# An antibody Fv against Selenoprotein M

The starting design is an antibody Fv whose heavy and light chains sit across a helix, a strand and a loop of Selenoprotein M from Neoptera. All structures and outcomes here are computed predictions, untested by experiment.

Target: MAFKNVIFITLLCTYVAAFTNEDIVSARIESCRGCSLNRLPEVKKFIVEDVPAYDRVEVKYISGAPPELILLGTADNELERLPLSQLNREQCNELLQSKGFPKKNKKSEF

Starting design: VH: DVQLKQSGPGLVQPSQSLSITCTVSGFSLTNYAVHWVRQSPGKGLEWLGVIESDGSTNYNAAFISRLTISKDNSKSQVFFKMNSLQANDTGIYYCGRDNGFFAIGYWGQGTSVTVSS VL: DIQMTQTTSSLSASLGDRVTISCRASQDIDDDLNWYQQKPDGTVKLLIYYTSNLDSGVPSRFSGSGSGTDYSLTISNLEQEDIATYFCQQSWNYPYTFGGGTKLEIK

A model of the two together, with the target as the first chain:
Amino acid sequence: MAFKNVIFITLLCTYVAAFTNEDIVSARIESCRGCSLNRLPEVKKFIVEDVPAYDRVEVKYISGAPPELILLGTADNELERLPLSQLNREQCNELLQSKGFPKKNKKSEF
Amino acid sequence: DVQLKQSGPGLVQPSQSLSITCTVSGFSLTNYAVHWVRQSPGKGLEWLGVIESDGSTNYNAAFISRLTISKDNSKSQVFFKMNSLQANDTGIYYCGRDNGFFAIGYWGQGTSVTVSS
Amino acid sequence: DIQMTQTTSSLSASLGDRVTISCRASQDIDDDLNWYQQKPDGTVKLLIYYTSNLDSGVPSRFSGSGSGTDYSLTISNLEQEDIATYFCQQSWNYPYTFGGGTKLEIK
Repeated sequence: MAFKNVIFITLLCTYVAAFTNEDIVSARIESCRGCSLNRLPEVKKFIVEDVPAYDRVEVKYISGAPPELILLGTADNELERLPLSQLNREQCNELLQSKGFPKKNKKSEF
Repeated sequence: DVQLKQSGPGLVQPSQSLSITCTVSGFSLTNYAVHWVRQSPGKGLEWLGVIESDGSTNYNAAFISRLTISKDNSKSQVFFKMNSLQANDTGIYYCGRDNGFFAIGYWGQGTSVTVSS
Repeated sequence: DIQMTQTTSSLSASLGDRVTISCRASQDIDDDLNWYQQKPDGTVKLLIYYTSNLDSGVPSRFSGSGSGTDYSLTISNLEQEDIATYFCQQSWNYPYTFGGGTKLEIK
């Protein structure tokens, strides 16, 4: 009867060990240039107009790829891959900021 | 310090091939796409194609039968080859780095190409 | 192919003037419109991408606007260094076509 509680605690420990925001060093946005991205104007505006205001965020264009946010660790390893297709522009910004990427004011860059 | 330096001017006889090397510095070809554009008196600026950071290519359909764009990431070089040149292919050929946002942010100095007829 | 039209091929203006250069697309390009400056020596520079975003280091006297099929580049307080040819380009669909250019001269 005590065995159930021990097993449950062990399973919780394995879930907690994935990573934390402190492990996230950089991010990458992957997308196609035209196809599915042109059908997602909110996500396209996020990539083109908002992403430049973030440090440590790069964009790579991959033929046929849906828009995704990839969180990267210290060895440039993929920690998480998050779809953007269902998000609006505000939600894309909120997601990126929730992962430890502050948005800079474009005016303060100059 | 982003730079794209192109091989020197080319004299090409009709039906021959044009080869241009774009040597890049200040960025990695694994992170940025490179476009090719030409400028001619008859047609102005024409987009010819792009090689993406992953090595995939897209060509202007008018050129796809005779144009090959390739690269060597370790040498920081992009290669442009166009076959079967004719007099109307005379112009200035540019390579340029994508700014990451669907525009050509940095341009090479251009390669003047003359096709004698 | 999407055709880009700059109906004004040449434009003459005075120093300090406000100049507007127009560009029209043959179809809706959803703000995927860039502006380039080509100096007389042939060097090309990006000014504006995605209709209205200034590229890094571009003077604030340059601005872009428009939507749908109709776009414009505005140069306020025209300076001698602005003598150039200005090209629009759409980046909505391949091939990424250019306008015919507008040559700006200062009288």

Numbering runs sequentially along each chain. The light chain lies along the target helix, where its Asp31 and Asp32 pair with target Lys45 and Lys44. Heavy-chain Glu52 and Asp98 form salt bridges with Arg33 in the target loop, while heavy-chain Thr30 and Gly100 hydrogen-bond to the strand through their backbones.

## Along the target helix

Light-chain Trp92 rests against target Asn38 and hydrogen-bonds to it through the backbone. Consider p.Trp92Asp. Does it raise, lower or preserve predicted binding?

It lowers it. Asp92 only grazes Asn38, and new hydrogen bonds from heavy-chain Ser53 and Asp54 to the target backbone do not compensate. The small carboxylate probably cannot replace the ring's broad surface.

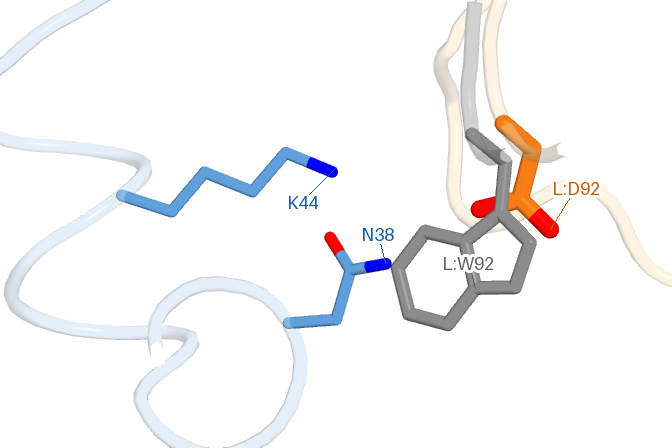
Light-chain p.Trp92Asp, with the old side chain gray, the new one orange, and target Asn38 and Lys44 blue. Throughout, dashed lines are the polar contacts of just the one model drawn; only those that persist from model to model count as bonds in the text.

Heavy-chain Phe101 touches target Ile47, Val48 and Pro52, while light-chain Ser52 has no stable contact. Is heavy-chain p.Phe101Met with light-chain p.Ser52Arg predicted to be better, worse or a tie?

Better, and both substitutions are kept. Met101 meets Val48 and Pro52, heavy-chain Phe102 now reaches Val48, and Arg52 finds no lasting partner. Flexible methionine may let the loop settle, though either substitution could be responsible.

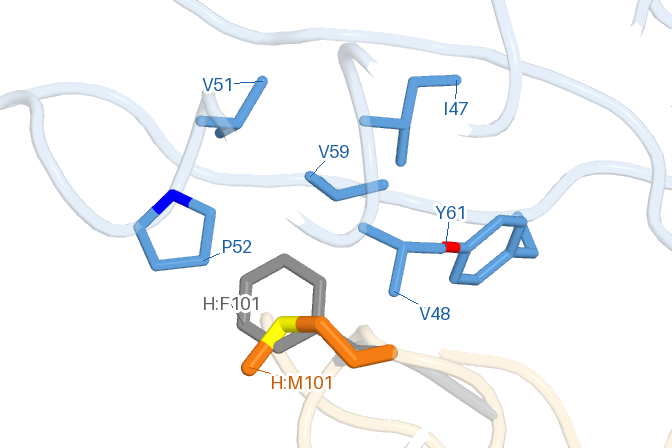
Heavy-chain p.Phe101Met beside target Ile47, Val48 and Pro52.

Light-chain Tyr50 lies against target Lys45, Val48 and Glu49, and light-chain Asn53 hydrogen-bonds to Glu49. A quick check on p.Tyr50Asn with p.Asn53Leu: predicted gain, loss or wash?

A large loss, with no reliable placement on the target. Asparagine offers less packing surface and leucine's side chain cannot hydrogen-bond, so both may contribute.

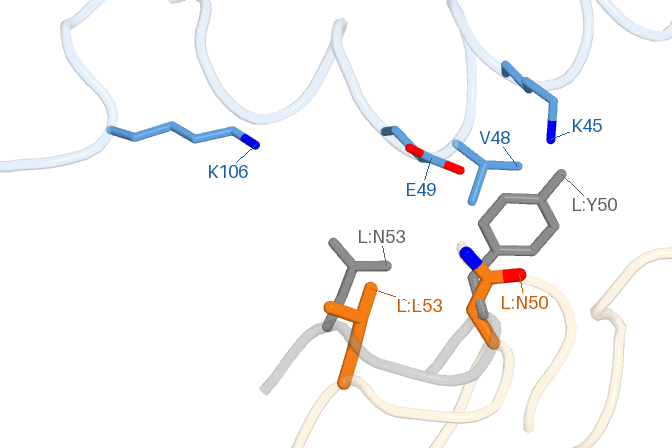
Light-chain p.Tyr50Asn and p.Asn53Leu with target Lys45, Val48 and Glu49.

Heavy-chain Phe102 nestles among target Arg33, Leu37, Lys44, Val48 and Tyr61. This round combines p.Phe102Leu with p.Tyr50Trp at the light chain's helix contact. Does the pair hurt or help modelled binding?

It hurts badly, leaving the pose uncertain. Leucine might underfill its site or tryptophan might crowd the helix, and this round cannot distinguish the two.

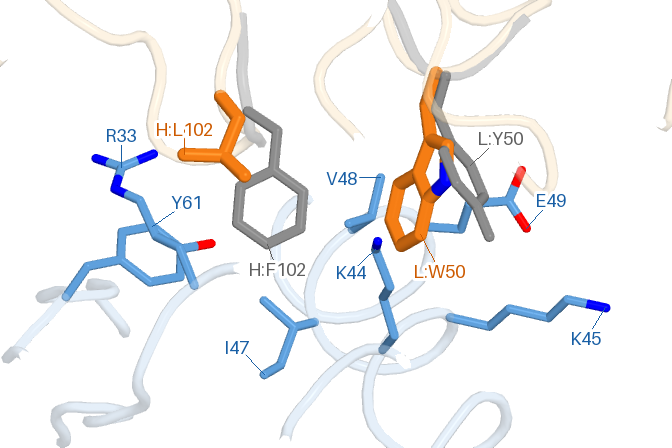
Heavy-chain p.Phe102Leu and light-chain p.Tyr50Trp overlaid on the earlier pose, with target Arg33, Val48 and Glu49.

Heavy-chain p.Phe102Tyr adds a hydroxyl to that nestled ring, while light-chain p.Asn53Thr alters the partner of target Glu49. Do they weaken or strengthen predicted binding?

They weaken it greatly, and no dependable pose emerges. The hydroxyl may be hard to accommodate, or threonine may fall short of Glu49.

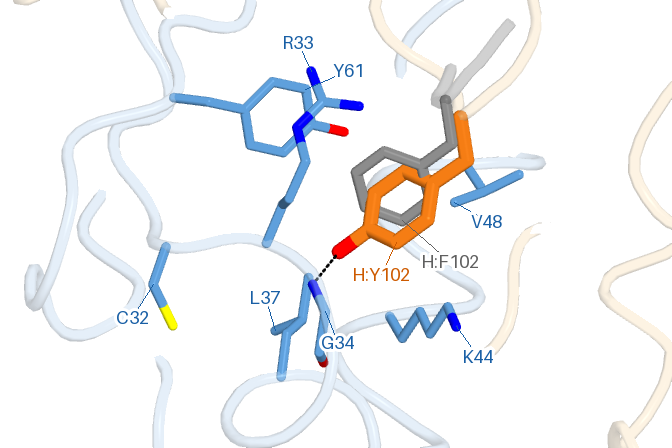
Heavy-chain p.Phe102Tyr among target Arg33, Leu37, Lys44, Val48 and Tyr61.

## The loop, the strand and the rim

Heavy-chain Asp98 pairs with target Arg33, and the backbone of heavy-chain Gly100 bonds to target Tyr61. Is p.Asp98Glu with p.Gly100Asp predicted to strengthen or weaken binding?

It is predicted to weaken it sharply, and the Fv cannot be placed with confidence. The longer acid could disturb the salt bridge, or a negative charge at position 100 could suit the strand poorly.

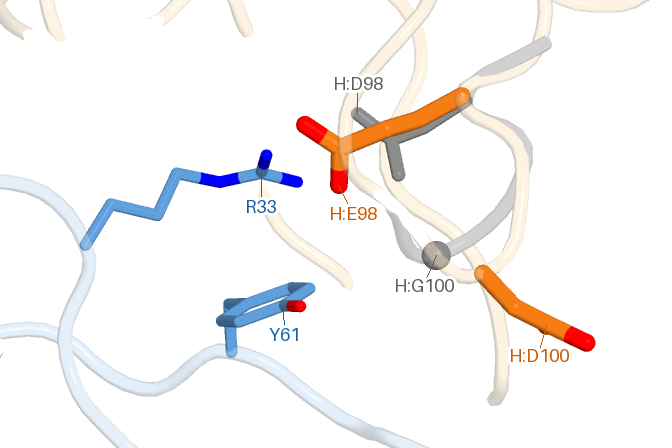
Heavy-chain p.Asp98Glu and p.Gly100Asp overlaid on the earlier pose, with target Arg33 and Tyr61.

Light-chain Ser56 makes no consistent contact. Consider p.Ser56Arg. Does it raise, lower or preserve computed binding?

It roughly preserves it, and the substitution is not kept. A backbone hydrogen bond to target Ser108 appears, but a contact so near the chain's end may be worth little.

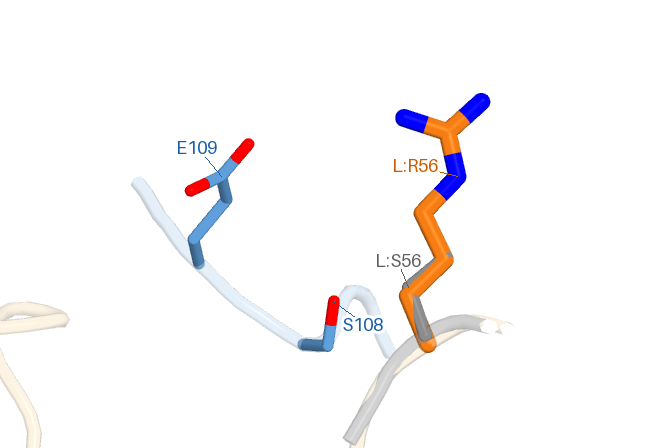
Light-chain p.Ser56Arg near target Ser108 and Glu109.

On the light chain, Tyr50 covers part of the target helix and Tyr96 just brushes target Arg33. Is p.Tyr50Lys with p.Tyr96His expected to be better, worse or a tie?

Far worse, with no trustworthy pose. Lysine removes the ring and brings positive charge near target Lys45, a plausible cause, although His96 may share the blame.

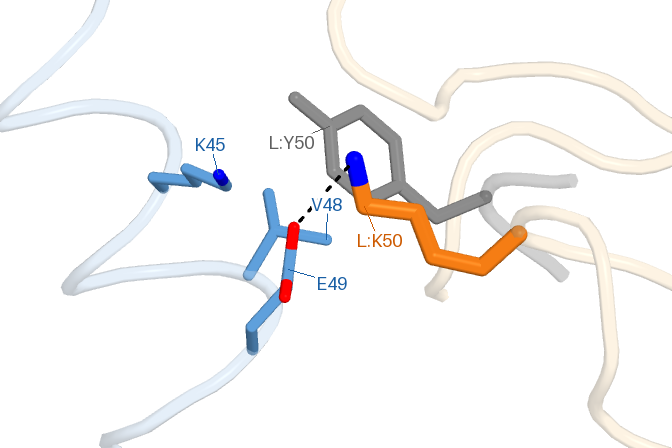
Light-chain p.Tyr50Lys with target Lys45, Val48 and Glu49.

Heavy-chain Ser53 lightly touches target Lys60. A quick check on p.Ser53Gln: predicted gain, loss or wash?

A wash, so serine stays. Glutamine leans on Lys60 and hydrogen-bonds to the backbone of target Val59. The cost of immobilizing a flexible polar side chain may cancel the benefit.

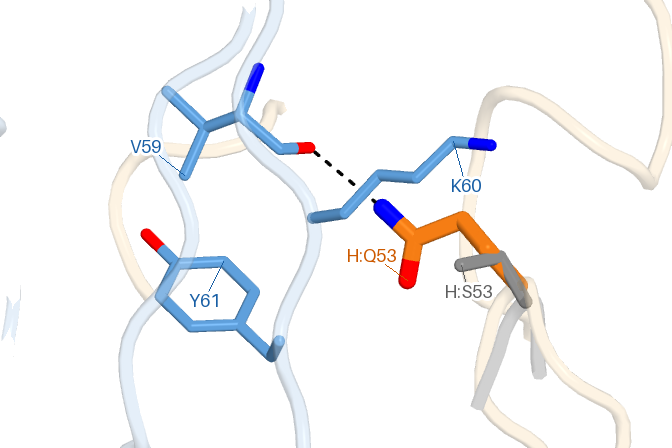
Heavy-chain p.Ser53Gln beside target Val59, Lys60 and Tyr61.

## Around the third heavy-chain loop

Heavy-chain Phe102 still contacts target Arg33, Leu37, Lys44, Val48 and Tyr61. Does p.Phe102Leu alone hurt or help predicted binding?

It helps, giving the best design so far. Leucine retains Arg33, Val48 and Tyr61 but gives up Leu37 and Lys44, so contacts alone do not explain the gain. The result suggests that light-chain p.Tyr50Trp, alone or in combination, caused the earlier pair's loss.

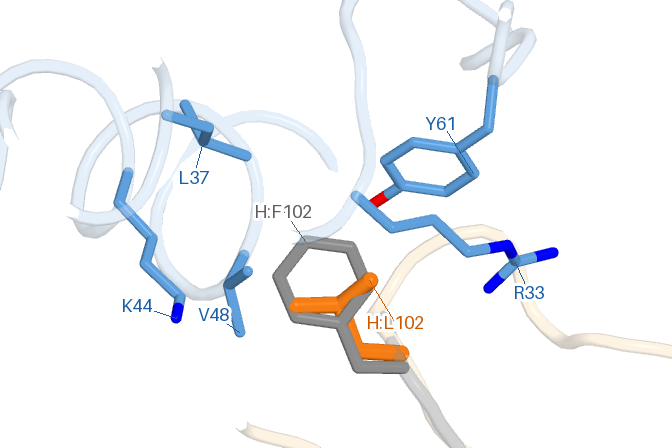
Heavy-chain p.Phe102Leu among target Arg33, Leu37, Lys44, Val48 and Tyr61.

On the heavy chain, Ser56 has no settled contact, and Gly100 offers only its backbone to target Tyr61. Do p.Ser56Ala and p.Gly100Lys weaken or strengthen modelled binding?

They strengthen it, and both carry forward. Lys100 keeps the Tyr61 bond, lies against target Val59 and hydrogen-bonds to its backbone, while heavy-chain Ser53 loses contact with target Lys60. Ala56 remains unengaged, making lysine the likelier contributor, though it is never tested alone.

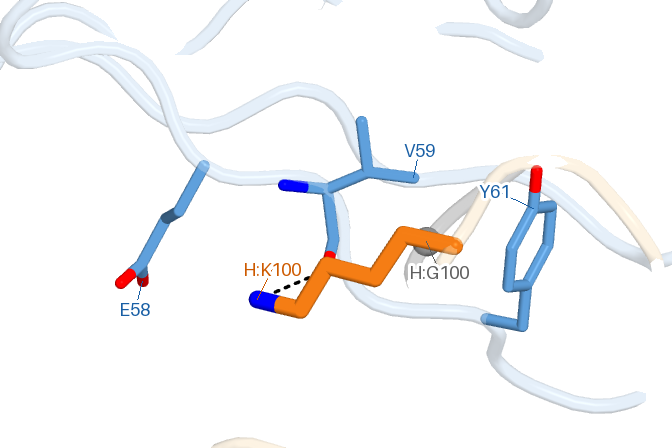
Heavy-chain p.Gly100Lys beside target Glu58, Val59 and Tyr61.

## Polar contacts and their neighbors

Light-chain Asn53 now both touches and hydrogen-bonds to target Glu49, while light-chain Tyr96 skims target Arg33. Is p.Asn53Ser with p.Tyr96Thr predicted to be better, worse or a tie?

Far worse. Ser53 hardly reaches Glu49, and Thr96 has no stable contact. The lost hydrogen bond probably matters, and removing the ring may also loosen nearby loops.

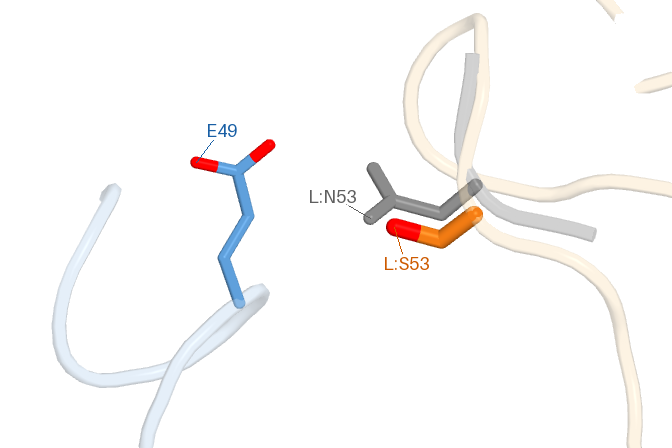
Light-chain p.Asn53Ser with target Glu49.

Target Arg33 forms a salt bridge with heavy-chain Asp98 and has glancing contact with light-chain Tyr94. A quick check on p.Asp98Glu with p.Tyr94Leu: predicted gain, loss or wash?

A large loss. Both contacts survive, and light-chain Tyr96 gains a hydrogen bond to Arg33, but heavy-chain Leu102 leaves target Val48. The longer acid may keep its bridge by displacing the loop, though Leu94 cannot be excluded.

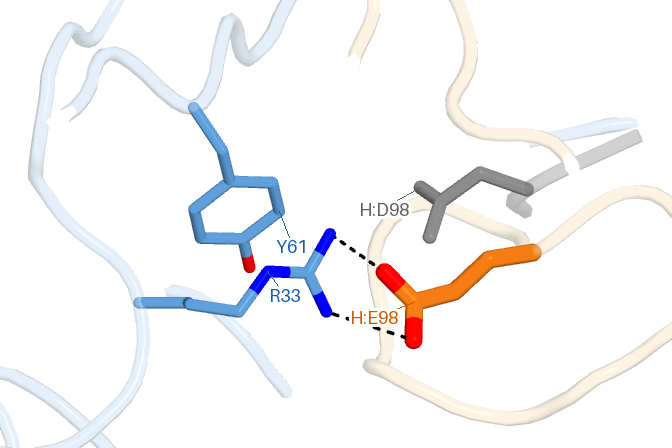
Heavy-chain p.Asp98Glu with target Arg33 and Tyr61.

Heavy-chain Lys100 holds target Val59 and Tyr61, and the adjacent Met101 covers target Val48 and Pro52. Is p.Lys100His with p.Met101Phe predicted to strengthen or weaken binding?

It is predicted to weaken it greatly. The pose shifts, His100 keeps only the backbone bond to Tyr61, and Phe101 touches only Val48. Rings seem to fit here less well than slender, flexible chains, although the two effects are not separated.

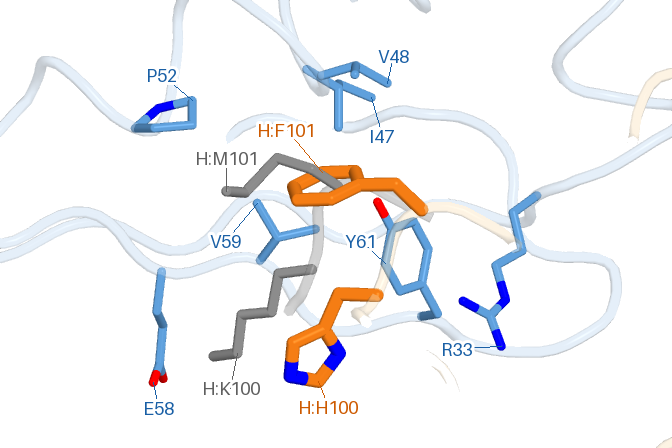
Heavy-chain p.Lys100His and p.Met101Phe with target Val48, Pro52, Val59 and Tyr61.

Heavy-chain Glu52 pairs with target Arg33, while light-chain Leu54 has no regular partner. Do p.Glu52Thr and p.Leu54Arg hurt or help computed binding?

They hurt severely. Thr52 loses hold of the target, and Arg54 merely grazes target Phe110. The missing salt bridge is the likeliest explanation.

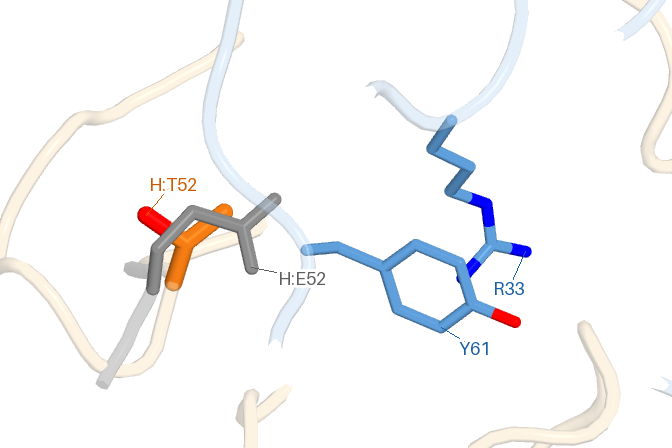
Heavy-chain p.Glu52Thr with target Arg33 and Tyr61.

## The whole interface

The best design overall carries heavy-chain p.Ser56Ala, p.Gly100Lys, p.Phe101Met and p.Phe102Leu, plus light-chain p.Ser52Arg. Its interface is confidently modelled, and it is predicted to bind far better than the start.

Final design: VH: DVQLKQSGPGLVQPSQSLSITCTVSGFSLTNYAVHWVRQSPGKGLEWLGVIESDGATNYNAAFISRLTISKDNSKSQVFFKMNSLQANDTGIYYCGRDNKMLAIGYWGQGTSVTVSS VL: DIQMTQTTSSLSASLGDRVTISCRASQDIDDDLNWYQQKPDGTVKLLIYYTRNLDSGVPSRFSGSGSGTDYSLTISNLEQEDIATYFCQQSWNYPYTFGGGTKLEIK

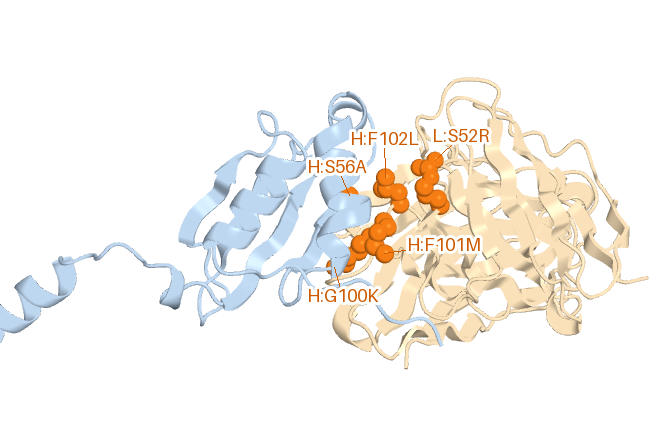
The final complex, with the target pale blue, the binder pale orange and the substituted side chains as orange spheres.

The predictions favor flexible, nonaromatic side chains in the third heavy-chain loop: Lys100 reaching target Val59, Met101 over target Val48 and Pro52, and Leu102 between target Arg33, Val48 and Tyr61. They also favor keeping both acids that meet Arg33, heavy-chain Glu52 and the shorter Asp98.

Along the helix, they favor light-chain aromatics, with Tyr49 and Tyr50 at target Val48 and Trp92 at target Asn38. Light-chain Asn53 supplies a hydrogen bond to target Glu49, and light-chain Asp32, never varied, pairs with target Lys44.

They disfavor aspartate in place of light-chain Trp92. On the less direct evidence of paired substitutions, they also argue against replacing light-chain Tyr50 or Asn53, lengthening heavy-chain Asp98 or removing the charge of heavy-chain Glu52. Extra hydrogen bonds at the rim bring little predicted benefit.